# Fitting a nanobody to the protease Prp

An exposed protein strand poses a chemical problem: its backbone needs hydrogen-bond partners, its hydrophobic side chains favor burial, and nearby charges resist losing their water. The site on Prp, a ribosomal processing cysteine protease from Bacillota, combined these demands, with Val53 and Ile54 on a strand, Ile40, Leu43, Asn44 and Asp50 in helices, and Leu66 and Ile67 in a loop.

Target sequence: MIEVIFKKNNKLIKFSSKGHANFNENGKDLICSAVSSIIIGGLNALQNKDSFVIKIKSGYVDVESLIDASEHDIIVFETIYIQLKTIEENYSKYLKVI

Starting nanobody: QVQLQESGGGLVQAGGSLRLSCAASGNIGSDDIMGWYRQAPGKEREFVAGIKISGSTLYADSVKGRFTISRDNAKNTVYLQMNSLKPEDTAVYYCAVILKIPGSPVGSERYWGQGTQVTVSS

Predicted starting complex, target first:
């Protein structure tokens, strides 16, 4: 199971993703691929990347704001969240979004 | 592989000033950030200020206008000038380096110093 936590305190962002979906064989997991594409693609769209500390490992992403996030970058995280919630609607055994 | 050594903490009365120093050993690149976090009793560690080799700076809102971060690139050392200190600035101050991971557009790693106590009495 992949567990995603998204918290916004005013303009400060905390975001994390941990685990594996185990929906398919390793290397062919459609849920892992979809979640990874949403998270990594979204993080690459951040404009003020210096405002965040981002740690990326296999099966693990952690994001913490250093300073207040811009309006653009808040929308990026909210879009990541909405897309992940959309996957969760039909795949809740493999993805949990809090 | 970055080692950090802080100095300059102490006890000061409200309205006073202190200057913190942090020397780094190891390679720090142009996109990396050196700076300071702080942790007050019972609170989470929070970002205070950071600076790049270019001189580009970041400040937490709570310290803007009172704290100034600067850097001596030849000595690989950063300084935090803390003016107009308040009792709520009392914390352990940690030097930190945020190293960008080569080949990653967004990935980074964070390294910490041992911390230095700053106490502001009323």
């Amino acid at each position: 199971m992949i567990e995603v936590i998204f918290k916004k305190n005013n303009k400060l962002i905390k975001f994390s993703s941990k685990g594996h979906a185990n929906f398919n064989e390793n290397g062919k997991d459609l849920i892992c691929s979809a979640v990874s594409s949403i998270i990594i693609g979204g993080l690459n769209a951040l404009q003020n990347k210096d405002s965040f500390v981002i740690k990326i490992k296999s099966g693990y992403v952690d994001v913490e704001s250093l300073i207040d996030a811009s309006e653009h970058d808040i929308i990026v995280f909210e879009t990541i969240y909405i897309q992940l919630k959309t996957i969760e609607e039909n795949y809740s055994k493999y993805l949990k979004v809090i | 592989q970055v080692q950090l050594q802080e100095s300059g903490g102490g006890l000061v009365q409200a309205g006073g000033s202190l200057r913190l120093s942090c020397a780094a050993s190891g390679n720090i690149g142009s996109d990396d950030i050196m700076g300071w976090y702080r942790q007050a009793p019972g609170k989470e560690r929070e970002f205070v200020a950071g600076i790049k080799i270019s001189g580009s700076t970041l400040y937490a809102d709570s310290v803007k206008g009172r704290f100034t971060i600067s850097r001596d690139n030849a000595k690989n050392t950063v300084y935090l000038q803390m003016n107009s200190l308040k009792p709520e600035d009392t914390a352990v101050y940690y030097c930190a380096v945020i190293l960008k991971i080569p080949g990653s557009p967004v990935g980074s790693e964070r390294y910490w110093g041992q911390g230095t106590q700053v106490t502001v009495s009323s």

All structures and binding changes here were computed, not measured. Nanobody numbering runs sequentially along the chain. Each candidate carried mutations in the nanobody and was compared with the baseline, the best design up to that point.

## Valine 106 to aspartate

Val106, in the binding loop CDR3, lay against target Leu43, Lys49 and Ile54. The aspartate mutant was predicted to bind more avidly and became the baseline.

Asp106 only grazed target Ile54, but nanobody Ser104 gained a hydrogen bond to target Asn44, and Pro105 settled onto target Ile40 and Leu43. A side chain that prefers water may have let its neighbors seat against the helix.

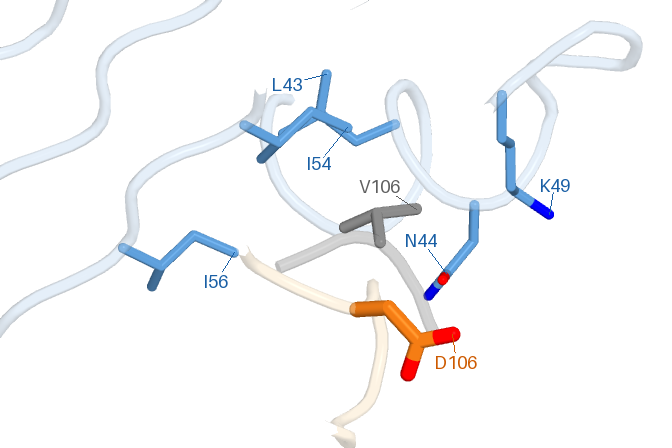
Valine 106 to aspartate near target Leu43, Lys49 and Ile54, with the old side chain gray, the new one orange and target residues blue. Each close-up shows one of several predicted models, with close polar atoms joined by dashes; the text follows the consensus of the predictions, so the two can differ.

## Serine 108 to threonine

Ser108, in CDR3, hydrogen-bonded to the backbone of target Ile54, partly through its own backbone. With threonine, recognition was expected to continue essentially unaltered, so the baseline stayed.

Thr108 kept those bonds and added packing on target Val53, while framework Glu44 lost its salt bridge to target Lys14. The gain and loss may have offset each other.

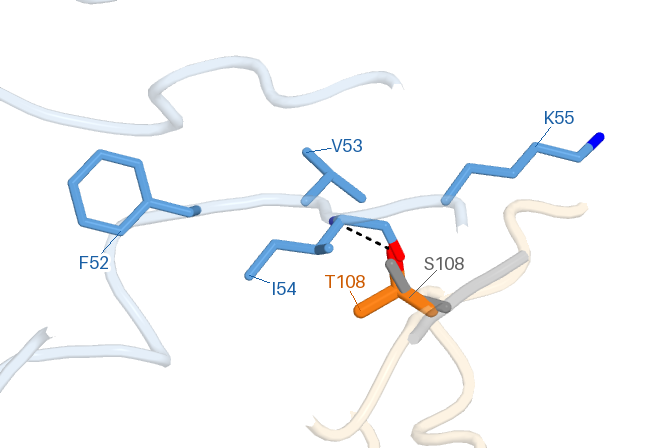
Serine 108 to threonine beside target Val53 and Ile54.

## Isoleucine 33 to leucine, serine 108 to threonine

Ile33, in CDR1, brushed target Asp50 and Leu66, while Ser108 bonded to target Ile54. The modelled variant engaged Prp less strongly and was dropped.

Thr108 kept the bonds, and Leu33 brushed only Leu66. Nanobody Leu58 left target Asp50, and Pro105 left target Asn44. Since threonine alone had been neutral, leucine's different branching, or the combination, was the likely cause.

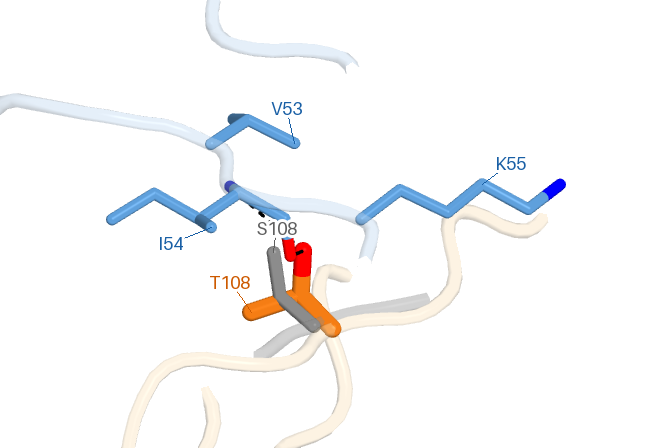
Serine 108 to threonine near target Val53, Ile54 and Lys55.

## Leucine 99 to lysine, glycine 107 to alanine

In CDR3, Leu99 had no lasting target contact, and Gly107 skimmed target Ile54. The double mutant was predicted to bind more avidly, and both mutations entered the baseline.

Lys99 also stayed clear of Prp, while Ala107 lightly touched target Ile54 and Ile56. Nanobody Ser108 gained packing on target Val53, and Leu58 left target Asp50. Alanine may have stiffened the loop and lysine suited an exposed position, but neither could be credited separately.

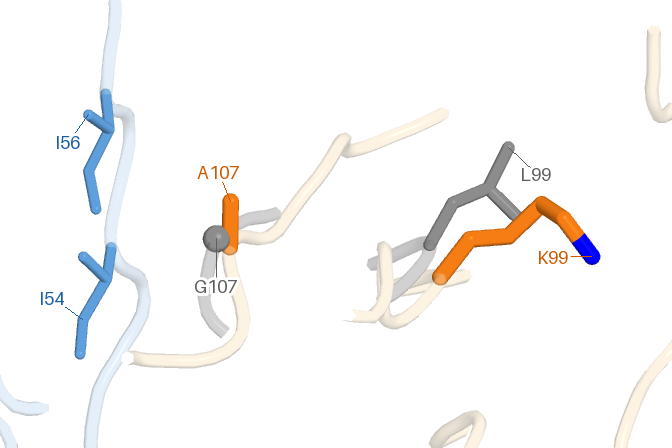
Leucine 99 to lysine and glycine 107 to alanine, with target Ile54 and Ile56.

## Serine 104 to glycine

Ser104, in CDR3, hydrogen-bonded to target Asn44. With glycine, predicted recognition deteriorated sharply, and the candidate was discarded.

Gly104 hardly reached Asn44, and nanobody Ser108 slipped off target Val53. Removing the hydroxyl and freeing the backbone probably loosened the loop.

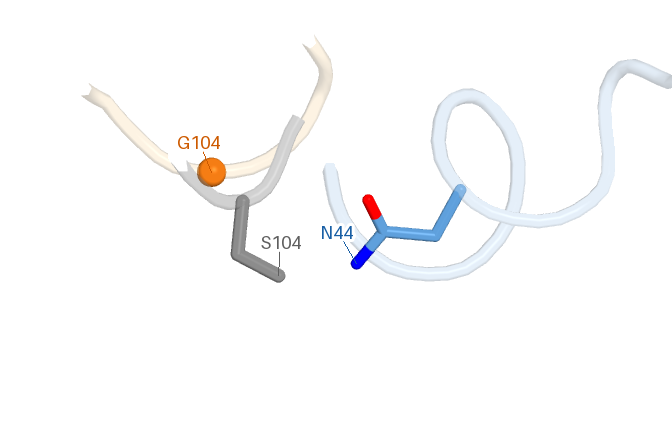
Serine 104 to glycine beside target Asn44.

## Proline 105 to serine

Pro105, in CDR3, nestled against target Ile40, Leu43, Asn44 and Ile56. The serine variant engaged Prp far less strongly in the model and was dropped.

Ser105 held no stable contact. The nanobody also lost Ser104's bond to target Asn44, Ser108's packing on target Val53 and Leu58's on target Ile67. Proline's ring probably both covered a hydrophobic patch and fixed the loop's shape.

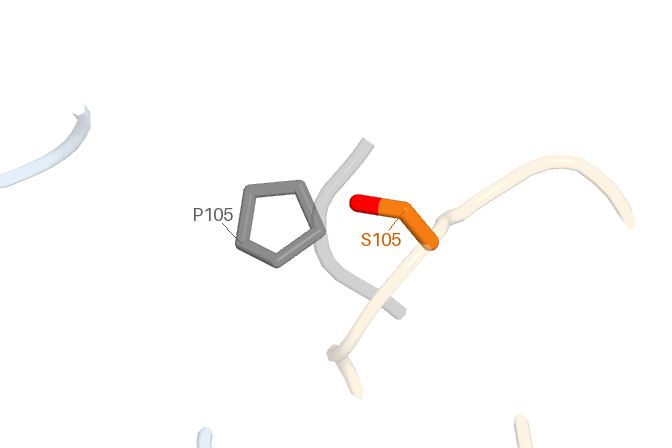
Proline 105 to serine, with the old binder laid onto the new pose.

## Serine 108 to histidine

Ser108 now rested on target Val53 while bonding to the Ile54 backbone. The histidine mutant was predicted to bind more avidly and became the baseline.

His108 preserved the hydrogen bonds and packed against both Val53 and Ile54. Its ring plausibly covered more of the strand while remaining polar enough for partial exposure.

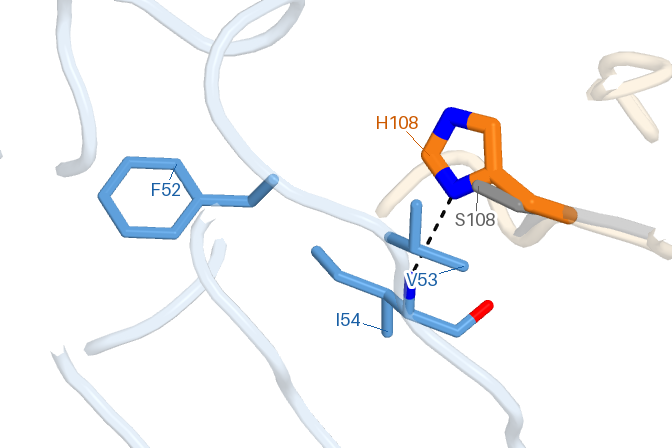
Serine 108 to histidine near target Phe52, Val53 and Ile54.

## Leucine 58 to proline

Leu58, in CDR2, leaned on target Ile67. With proline, recognition was expected to deteriorate, so leucine stayed.

Pro58 only grazed Ile67, and framework Phe47 lost that partner too, although Ala107 gained packing on target Ile56. Proline's shorter reach and constrained backbone probably disturbed the hydrophobic cluster around Ile67.

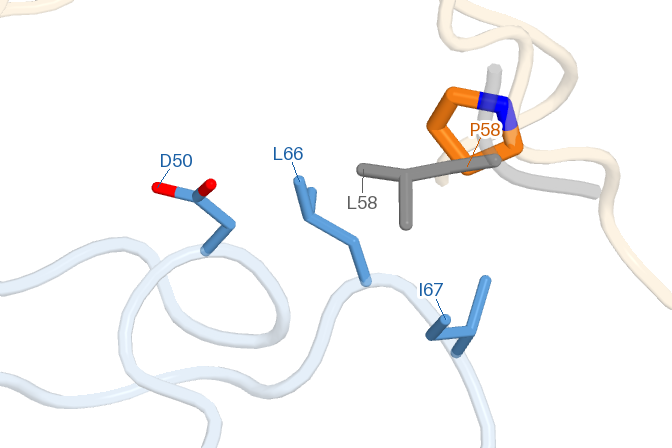
Leucine 58 to proline near target Asp50, Leu66 and Ile67.

## Proline 105 to glutamine

Pro105 still covered target Ile40, Leu43, Asn44 and Ile56. The modelled glutamine variant engaged Prp much less strongly and was discarded.

Gln105 merely brushed Asn44 and Ile56, and Ser104 lost its bond to target Asn44. A new salt bridge from nanobody Asp106 to target Lys49 did not compensate. Like serine, glutamine seemed too polar and flexible here.

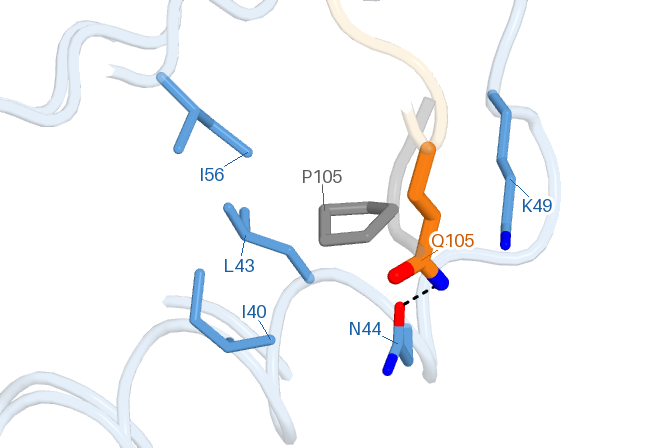
Proline 105 to glutamine near target Ile40, Leu43, Asn44 and Ile56.

## Isoleucine 33 to valine

Ile33 lightly touched target Asp50 and Leu66. The valine mutant was predicted to bind about as well as the baseline, which was kept.

Val33 made no persistent contact, while Ala107 packed against target Ile56. Isoleucine's glancing contacts apparently contributed little.

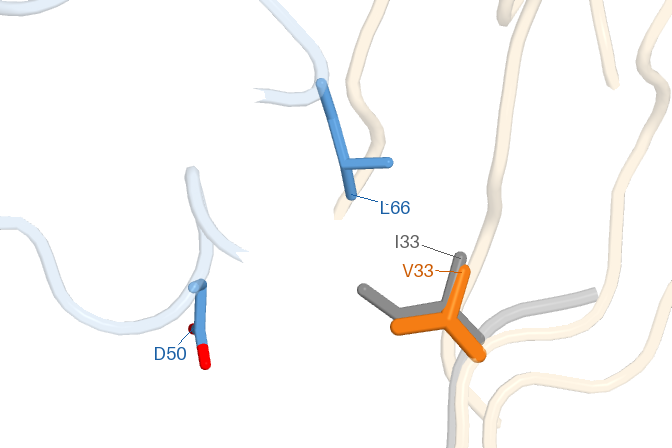
Isoleucine 33 to valine near target Asp50 and Leu66.

## Lysine 52 to tyrosine, leucine 58 to asparagine

In CDR2, Lys52 formed a salt bridge with target Asp50, and Leu58 rested on target Ile67. With both mutations, predicted recognition deteriorated severely, and neither was kept.

The complex could not be modelled reliably. Losing either the charge pair or the hydrophobic contact might have been responsible.

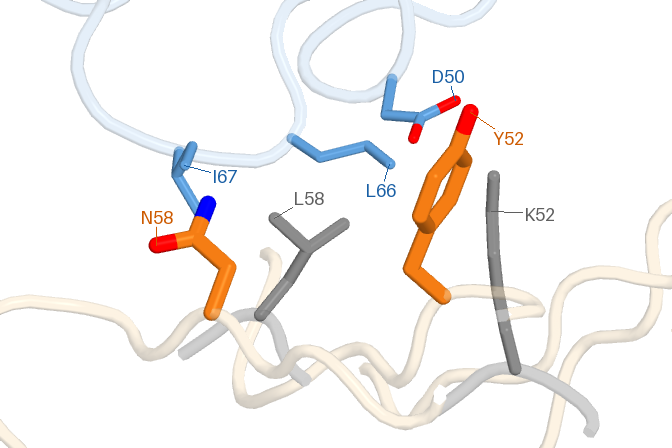
Lysine 52 to tyrosine and leucine 58 to asparagine, laid onto the baseline pose near target Asp50, Leu66 and Ile67.

## Isoleucine 98 to valine, arginine 110 to glutamine

In CDR3, Ile98 contacted target Val53 and Leu66. Arg110 lay on Val53 and formed a salt bridge with target Glu64, but sat near the like-charged target Lys55. The modelled variant engaged Prp about as strongly as the baseline and was not adopted.

Val98 retained only Val53. Gln110 kept Val53 and gave up the salt bridge, but packed against Lys55 and hydrogen-bonded to it. Ala107 also packed on target Ile56. Relieved repulsion and new contacts may have balanced the losses.

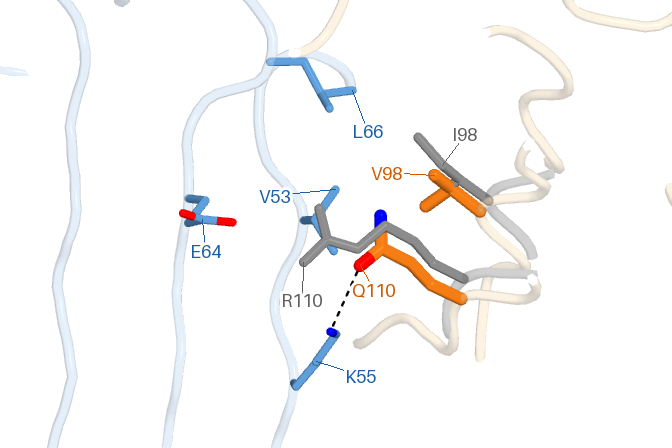
Isoleucine 98 to valine and arginine 110 to glutamine near target Val53, Lys55, Glu64 and Leu66.

## Aspartate 106 to isoleucine, histidine 108 to threonine

Asp106 skimmed target Ile54, while His108 covered target Val53 and Ile54 and bonded to the latter's backbone. The double mutant was predicted to bind less avidly and was dropped.

Thr108 kept the bonds but not the packing. Ile106 spread over target Leu43, Asn44, Lys49 and Ile56, Ala107 packed on Ile56, and Lys100 formed a salt bridge with target Asp50. However, Ser104 lost its bond to Asn44, and Pro105 left target Ile40 and Leu43. As with the original valine, a hydrophobic residue at 106 may have displaced better-placed neighbors, though losing histidine could also explain the decline.

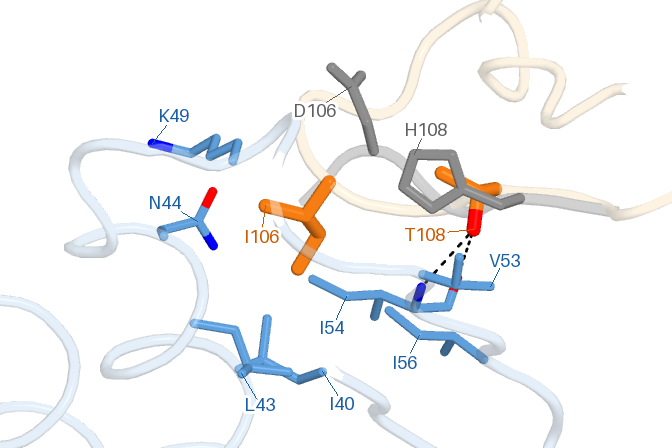
Aspartate 106 to isoleucine and histidine 108 to threonine near target Leu43, Asn44, Val53 and Ile54.

## Histidine 108 to phenylalanine

His108 lay along target Val53 and Ile54, hydrogen-bonded to the strand. With phenylalanine, recognition was expected to deteriorate drastically, so histidine stayed.

No dependable pose emerged to explain this. Serine, threonine and histidine had all been accommodated, so the position may have needed some polarity or lacked room for the larger ring.

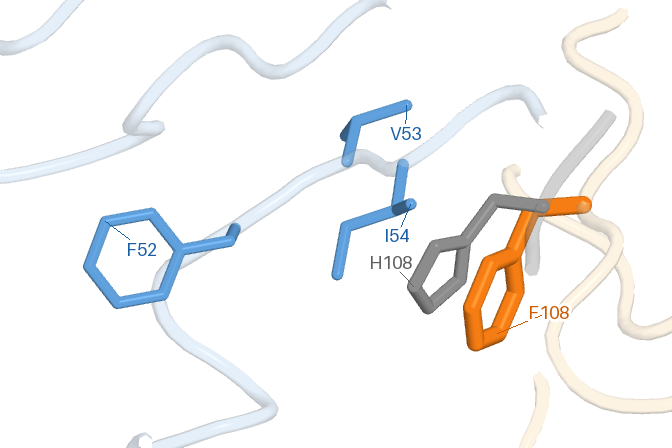
Histidine 108 to phenylalanine, laid onto the baseline pose near target Phe52, Val53 and Ile54.

## Isoleucine 33 to glutamate, leucine 58 to aspartate

Ile33 brushed target Asp50 and Leu66, and Leu58 contacted target Ile67. The variant was predicted to engage Prp far less strongly and was discarded.

Its placement was uncertain. Carboxylates near acidic Asp50 and a hydrophobic loop plausibly incurred repulsion and a cost for shedding water, but the mutations' effects could not be separated.

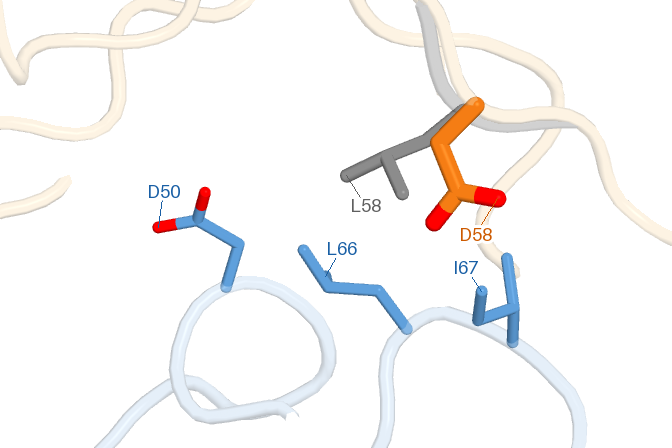
Leucine 58 to aspartate, laid onto the baseline pose near target Asp50, Leu66 and Ile67.

## Lysine 52 to arginine, arginine 110 to tryptophan

Lys52 paired with target Asp50, while Arg110 paired with target Glu64 and lay on Val53, close to Lys55. The double mutant was predicted to bind much less avidly and was dropped.

No trustworthy structure resulted. Arginine preserved the charge at 52 but changed its geometry, while tryptophan added rigid bulk at 110; either could have spoiled the fit.

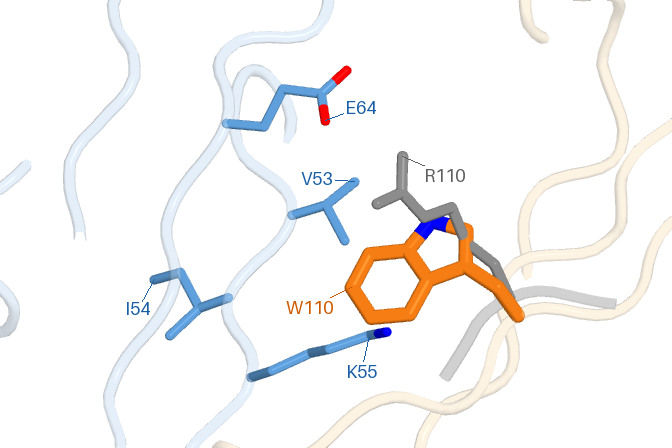
Arginine 110 to tryptophan, laid onto the baseline pose near target Val53, Lys55 and Glu64.

## What Prp wanted from a binder

The best design combined leucine 99 to lysine, valine 106 to aspartate, glycine 107 to alanine and serine 108 to histidine. It was predicted to bind far better than the starting nanobody, with a confidently modelled interface.

Final nanobody: QVQLQESGGGLVQAGGSLRLSCAASGNIGSDDIMGWYRQAPGKEREFVAGIKISGSTLYADSVKGRFTISRDNAKNTVYLQMNSLKPEDTAVYYCAVIKKIPGSPDAHERYWGQGTQVTVSS

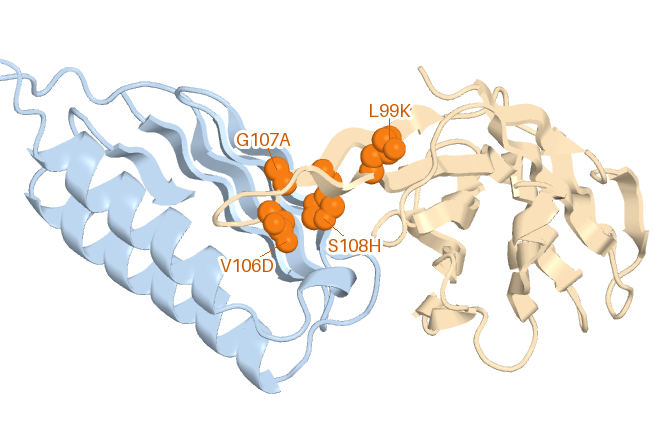
The final complex, with Prp pale blue, the nanobody pale orange and the mutated side chains as orange spheres.

The predictions favored an interface centered on CDR3: serine at 104 to bond with target Asn44, rigid proline at 105 over target Ile40, Leu43 and Ile56, and histidine at 108 covering target Val53 and Ile54 while pairing with the strand's backbone. Aspartate was preferred at 106, apparently for what it let its neighbors do. Lys99 and Ala107 were supported only as a pair.

Around that center, the favored design kept hydrophobic Phe47, Leu58 and Ile98 against the surface formed by target Val53, Leu66 and Ile67. Nanobody Glu44, Lys52 and Arg110 formed salt bridges with target Lys14, Asp50 and Glu64, respectively, although the last was dispensable in one double mutant.

The predictions disfavored glycine at 104, flexible polar residues at 105, phenylalanine at 108 and proline at 58. Evidence from paired mutations also cautioned against polar residues at 58, leucine or glutamate at 33, and bulkier residues at 52 or 110. Above all, they favored new contacts that left Ser104 and Pro105 seated on the target's helix.